User: I have a nanobody aimed at the POTRA domain of the cell division protein FtsQ from Corynebacterium glutamicum.

The target sequence: LKVGNIEVTGATRTDPDQVLEVSGIVEGENLFRVDATAAGQNIVELPWVKSVTVNRALPSTITVELTER

The starting nanobody: QVQLQESGGGLVQAGGSLRLSCAASGTISNIDLMGWYRQAPGKEREFVATISIRGRTKYADSVKGRFTISRDNAKNTVYLQMNSLKPEDTAVYYCAVRWLERGPPVRVRAYWGQGTQVTVSS

Backbone model:
Amino acid sequence: LKVGNIEVTGATRTDPDQVLEVSGIVEGENLFRVDATAAGQNIVELPWVKSVTVNRALPSTITVELTER
Amino acid sequence: QVQLQESGGGLVQAGGSLRLSCAASGTISNIDLMGWYRQAPGKEREFVATISIRGRTKYADSVKGRFTISRDNAKNTVYLQMNSLKPEDTAVYYCAVRWLERGPPVRVRAYWGQGTQVTVSS
Repeated sequence: LKVGNIEVTGATRTDPDQVLEVSGIVEGENLFRVDATAAGQNIVELPWVKSVTVNRALPSTITVELTER
Repeated sequence: QVQLQESGGGLVQAGGSLRLSCAASGTISNIDLMGWYRQAPGKEREFVATISIRGRTKYADSVKGRFTISRDNAKNTVYLQMNSLKPEDTAVYYCAVRWLERGPPVRVRAYWGQGTQVTVSS
């Protein structure tokens, strides 16, 4: 299975292109080789991010859900 | 909306070099990531290299140290310098650009080039 879709929610003060950049997640990589924990750790370091959840939604979607400060 | 114009593919002997380029044009609001993917006969398309608008790069392990990705943001153009080519690098190479469809949720969208053949002979 490959990453085919990426969706970001909760990014109002945070630029969603920064979220995607620090996540390291790219389309076409193996879905199960995506390190969702590392992606979340990188994203939570952004200034306005209080918490983040990075999930796999089969068959091909990564979801990134932010809560901002 | 987005048109991708690829160039630079061809036939080369092992150990040789090629430079691919891909210019993105048309109406697109946010080109976030540009990159290269490849598909060898009988295999799935695989990630090769990407570069963000801020210059952050990512490479597949199989090409790291041999391939270099760069971009010119003013021209919306991405380049792939391929050195020390091996027969295993033979594939159709696809340019891809990533853009963000803003809204709840923000969705990542991609445009793909038509592909350019790279053939590395032994």

How does it sit?

Advisor: The structures and outcomes here all come from computation, not experiment, and numbering is sequential along each chain. The nanobody's CDR3 pairs with a target strand through backbone hydrogen bonds, V106 to target V8 and V108 to target I6. CDR1 and CDR2 meet a helix carrying target D17 and E21. The binder's Y37, F47, K58 and R98 hold the target loop from G24 to E29. The target surface is acidic, and the binder faces it with several basic side chains.

User: In CDR2, R56 lies against target E21 and hydrogen-bonds to its backbone. Is predicted binding lower or higher after R56K?

Advisor: Lower, and the mutant has no reliable pose. Lysine keeps the charge, so arginine's shape or reach may matter in this starting design, though the cause is uncertain.

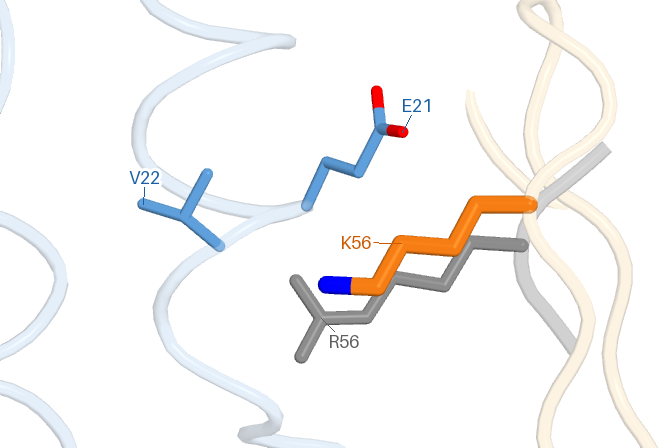
R56K near target E21 and V22, with the old side chain gray, the new one orange and target residues blue. Here and below, any dashes link polar atoms that lie close in one sampled model; the discussion ignores those that don't recur across predictions.

User: V106 pairs with target V8 and nestles against it and P16. Is V106I bad news for predicted binding?

Advisor: Yes, it's bad news. No convincing placement emerges, perhaps because the extra carbon crowds a snug spot and upsets the strand pairing.

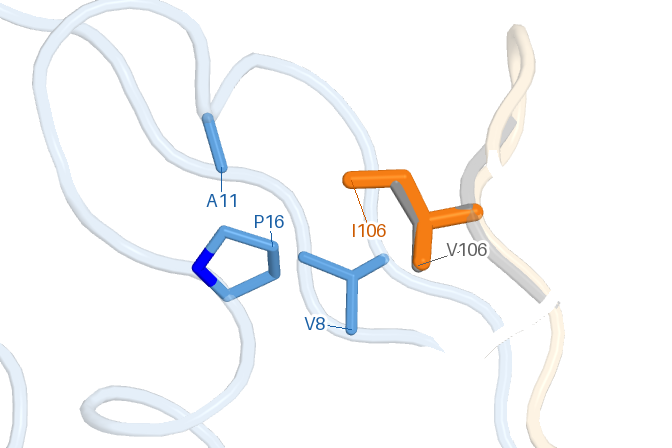
V106I with target V8, A11 and P16.

User: S52 in CDR2 touches target E21 and hydrogen-bonds to it. What happens to predicted binding with S52R?

Advisor: It likely goes down, and the pose becomes uncertain. Arginine complements glutamate in charge, but is probably too long for the place serine fills.

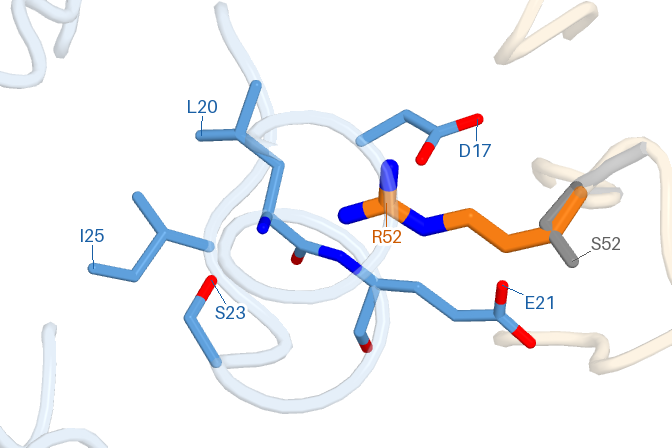
S52R laid onto the earlier design's pose, with target D17, L20, E21, S23 and I25.

User: K58 hydrogen-bonds to the target's G24 backbone, rests on V26 and forms a salt bridge with E29. Is K58M expected to bind better?

Advisor: No, worse, with no dependable pose. Methionine offers a similar greasy stem but no charged amine, which suggests that the polar contacts matter.

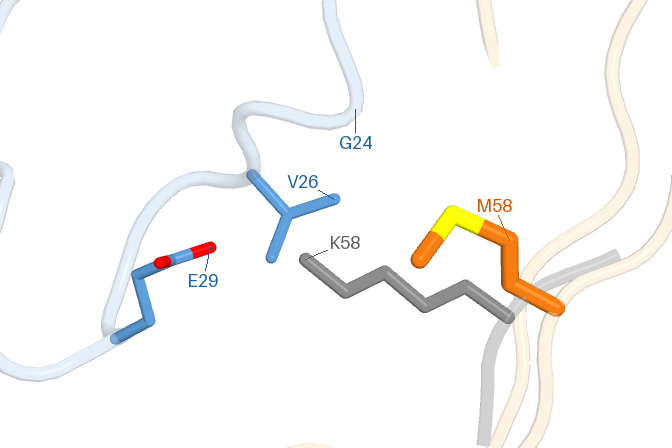
K58M with target G24, V26 and E29.

User: I53 only grazes target D17. True or false: with I53V, predicted binding falls below that of the current lead, still the starting design.

Advisor: False; it binds about as well in the prediction. Valine makes no lasting target contact, but there seems little to lose here.

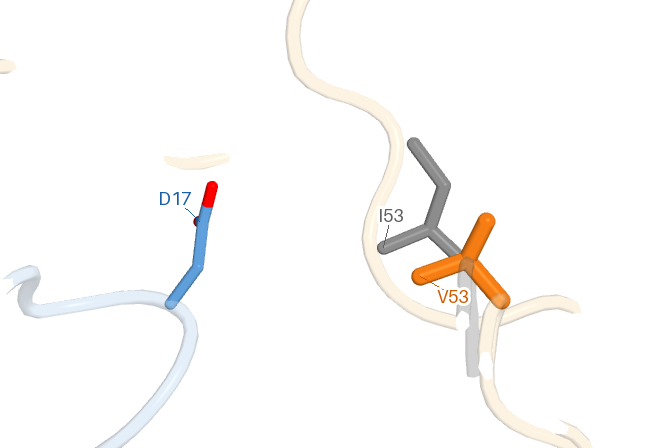
I53V beside target D17.

User: V108 pairs with target I6 and presses against it and L20. Is predicted binding lower or higher after V108T?

Advisor: Much higher, and this mutant becomes the current lead. Threonine keeps those contacts and adds hydrogen bonds to the target's I6 backbone and E27. Meanwhile binder P105 shifts from target E7 to T9. Threonine is shaped like valine, so the gain probably comes from its hydroxyl finding polar partners in the same space.

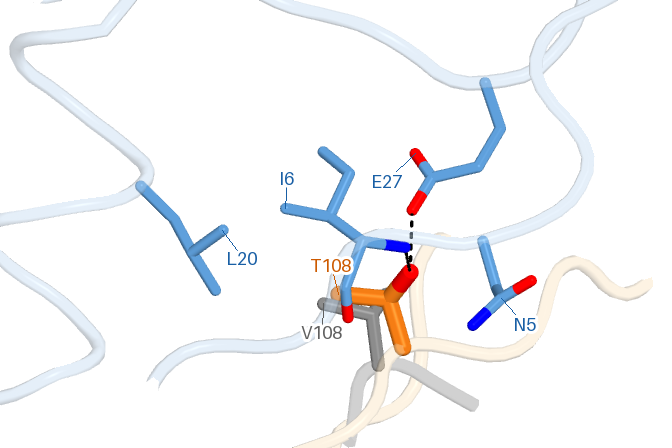
V108T with target N5, I6, L20 and E27.

User: R98 in CDR3 hydrogen-bonds to the target's I25 backbone and lies along E27, forming a salt bridge. Is R98P bad news for predicted binding?

Advisor: Yes, very bad news. Proline loses all that and merely brushes target L20. The interface shifts too, bringing binder D32 close to the like-charged target E21. The lost anchor probably explains much of the drop, and proline may also distort CDR3.

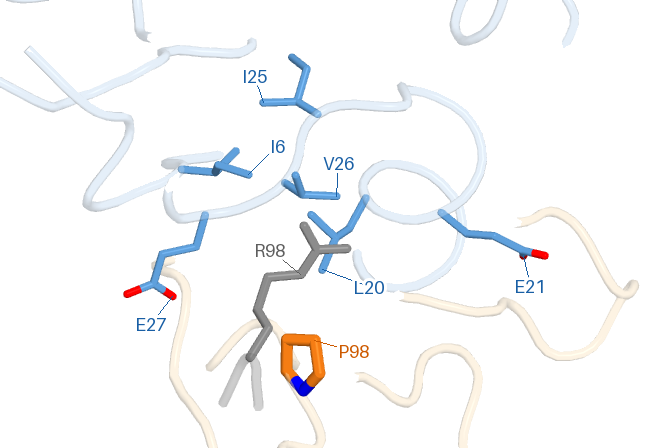
R98P with target I6, L20, E21, I25, V26 and E27.

User: T108 has its hydrogen bonds to target I6 and E27, and touches L20. What happens to predicted binding with T108I?

Advisor: It likely goes down sharply, leaving no trustworthy pose. Isoleucine removes the hydroxyl and adds bulk. Together with the valine result, this points to a small, partly polar site.

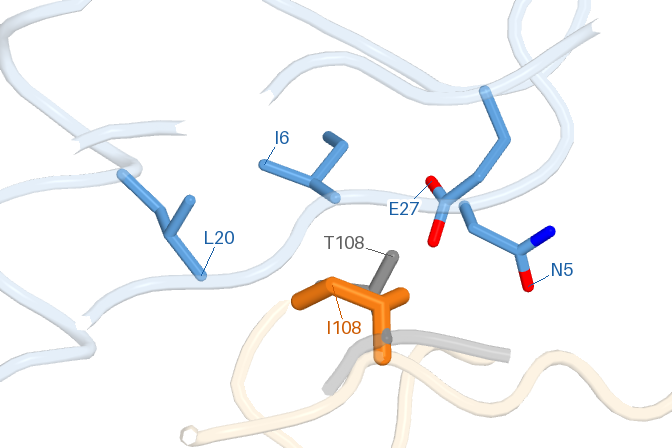
T108I with target N5, I6, L20 and E27.

User: I53 still has just a glancing contact with target D17. Is I53L expected to bind better?

Advisor: No, about the same. Leucine skims target D17 too, so the shape of this peripheral side chain appears unimportant.

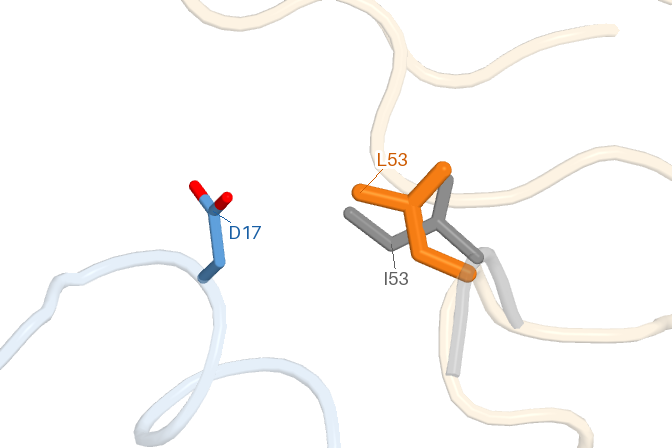
I53L beside target D17.

User: In the current lead, R56 simply leans on target E21. True or false: R56S lowers predicted binding.

Advisor: False; it is expected to bind just as well, though serine hardly reaches target E21. Lysine hurt the starting design, but this lead may depend less on the position now that it has T108.

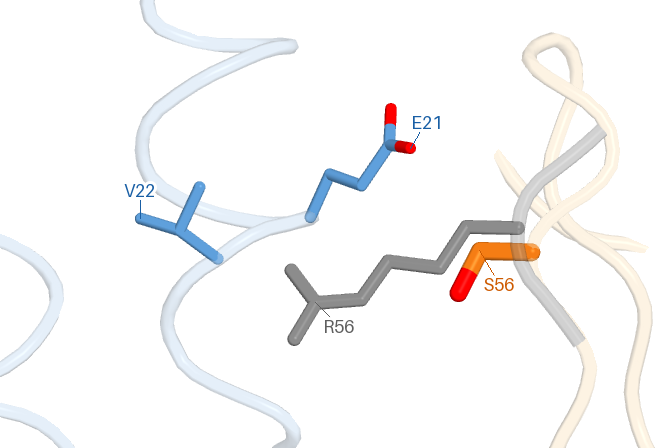
R56S near target E21 and V22.

User: R102 now forms a salt bridge with target D17. Is predicted binding lower or higher after R102H?

Advisor: Neither; essentially the same. Histidine keeps no regular target contact, so that bridge seems dispensable, as salt bridges open to water often are.

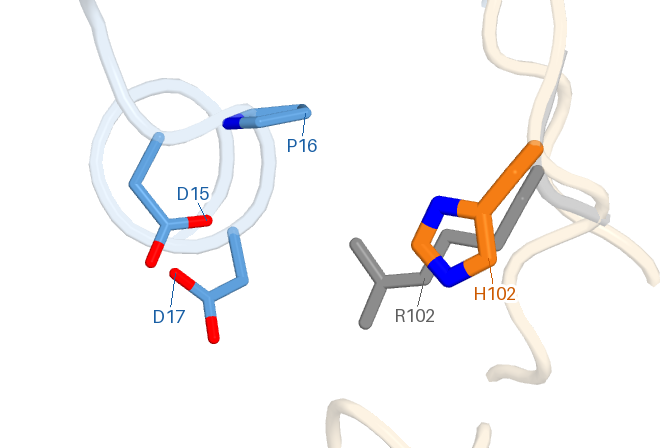
R102H with target D15, P16 and D17.

User: A110 in CDR3 has no consistent contact with the target. Is A110Q bad news for predicted binding?

Advisor: No, it's good news, and V108T/A110Q becomes the current lead. Glutamine reaches target E27, and binder K58 settles against target V26. A longer, neutral polar side chain plausibly extends the interface without repelling the glutamate.

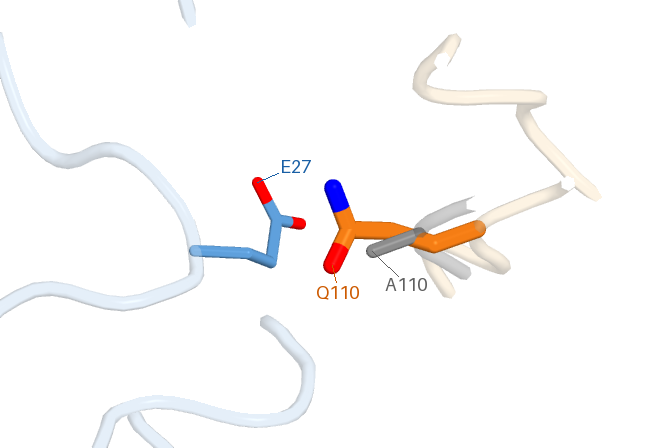
A110Q beside target E27.

User: R107 lies against target E7 and makes a salt bridge with it. What happens to predicted binding with R107T?

Advisor: It likely stays put. Threonine only brushes target N5, I6 and E7, while binder R56 gains a salt bridge with target E21. Either that compensates or the original bridge adds little.

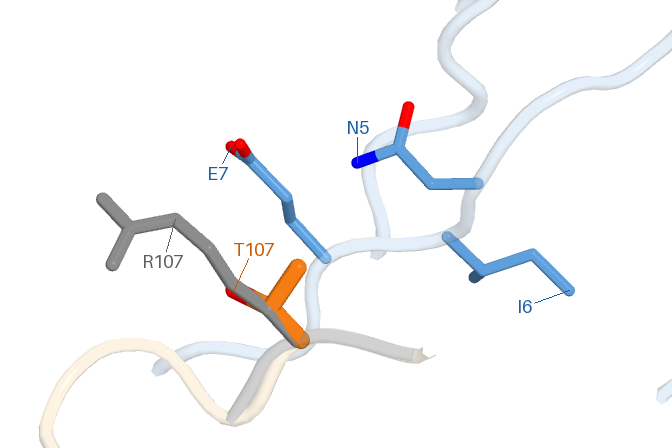
R107T with target N5, I6 and E7.

User: Starting again from R107 and its bridge to target E7, is R107K expected to bind better?

Advisor: No, about the same. Lysine touches target E7 without the bridge. Both replacements suggest that this stretch relies more on backbone pairing than on this side chain.

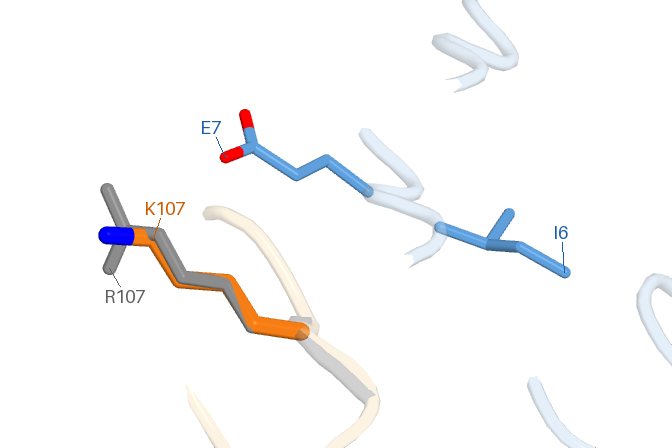
R107K with target I6 and E7.

User: K58 still engages target G24, V26 and E29. True or false: K58A lowers predicted binding relative to the current lead.

Advisor: True, it is expected to bind less well. Alanine is too short to hold any of them. Since methionine also fares worse, the position seems to need both reach and a charged tip.

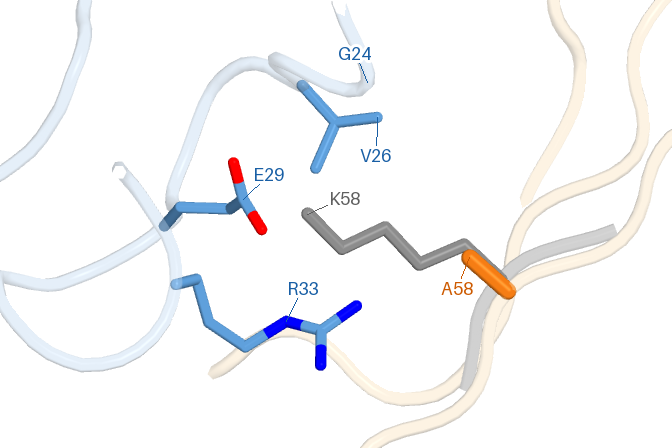
K58A with target G24, V26, E29 and R33.

User: S52 keeps its hydrogen bond to target E21. In the current lead, is predicted binding lower or higher after S52R?

Advisor: Much lower. Arginine hydrogen-bonds to the target's L20 backbone and rests on E21, but binder R54 loses its hold on target D17 and E21. Binder D32 also ends up near the like-charged target D17, and a new bridge from binder R102 to that residue does not rescue it. The bulky side chain apparently disrupts its neighbors.

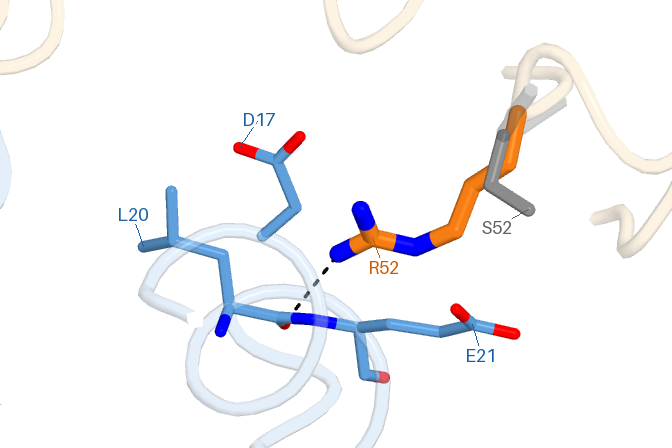
S52R with target D17, L20 and E21.

User: D32 in CDR1 makes only faint contact with target D17 and L20. Is D32N bad news for predicted binding?

Advisor: No, it's good news, and D32N/V108T/A110Q becomes the current lead. Asparagine hydrogen-bonds to the target's D17 backbone and sits against L20. Removing a negative charge probably eases the approach to the acidic helix. Binder R102 replaces R54 in bridging to target D17, while binder L33 leaves target V26. T108 also loses its hydrogen bond to target E27, so that bond appears optional.

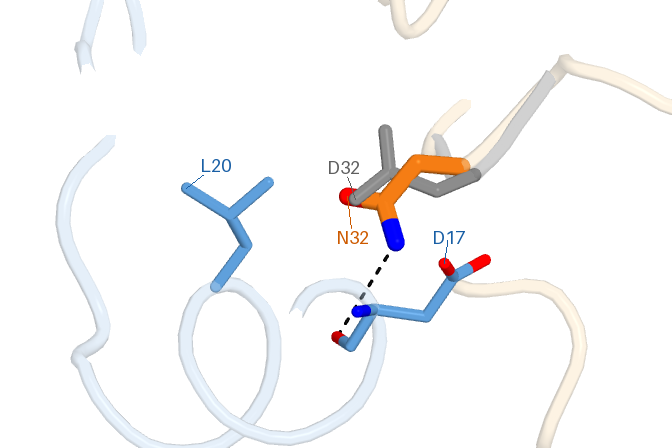
D32N with target D17 and L20.

User: P105 rests on target T9. What happens to predicted binding with P105V?

Advisor: It likely stays put. Valine touches both E7 and T9 on the target, but the added contact brings no clear benefit, so the lead keeps proline.

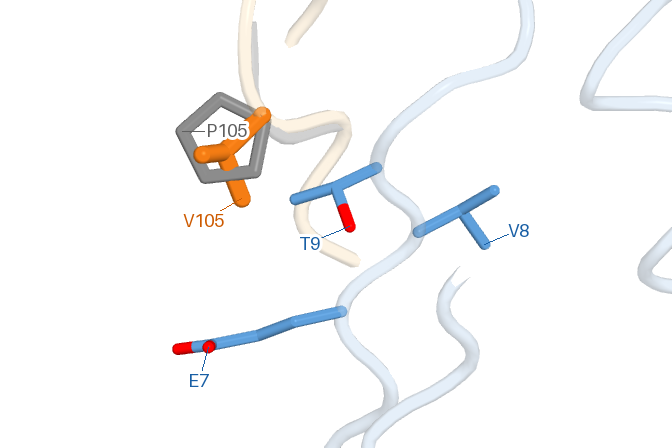
P105V with target E7, V8 and T9.

User: Which design comes out best overall?

Advisor: D32N/V108T/A110Q, which is predicted to bind far better than the start and has a confidently modelled interface.

Its sequence: QVQLQESGGGLVQAGGSLRLSCAASGTISNINLMGWYRQAPGKEREFVATISIRGRTKYADSVKGRFTISRDNAKNTVYLQMNSLKPEDTAVYYCAVRWLERGPPVRTRQYWGQGTQVTVSS

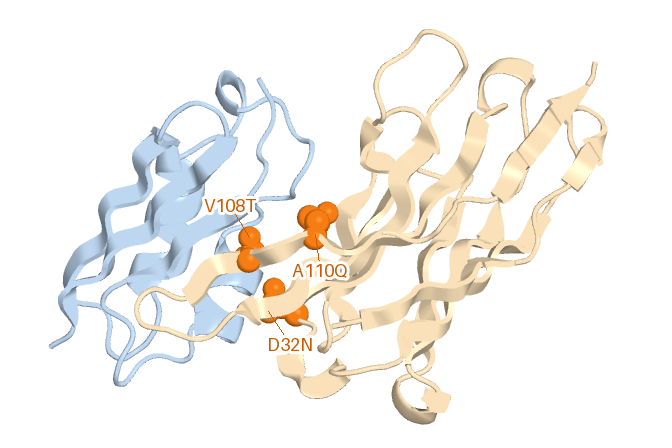
The whole final complex, with the target pale blue, the binder pale orange and side chains that differ from the start as orange spheres.

User: What does this target want from a binder?

Advisor: The predictions favor a CDR3 that pairs backbone to backbone with target I6 and V8, using compact side chains. Valine suits binder position 106, and threonine at 108 provides both packing and a hydroxyl for the target backbone.

At the target's G24 to E29 loop, they favor long basic side chains, the binder's K58 and R98, which combine backbone hydrogen bonds with salt bridges. A neutral glutamine at 110 adds contact with target E27. The framework's Y37 and F47 also touch this loop, and its E44 and R45 meet target K2, though none of these is tested by mutation.

Against the acidic helix, the predictions favor a small serine at binder position 52 and a neutral asparagine at 32. Binder positions 53, 102, 105 and 107 tolerate the replacements tried, while the effect at 56 varies with the replacement or the background.

They disfavor isoleucine at 106 or 108, arginine at 52, proline at 98, losing the amine at 58, and a negative charge at 32. Positive charge seems to help this acidic target's binder only where the side chain fits and is well anchored.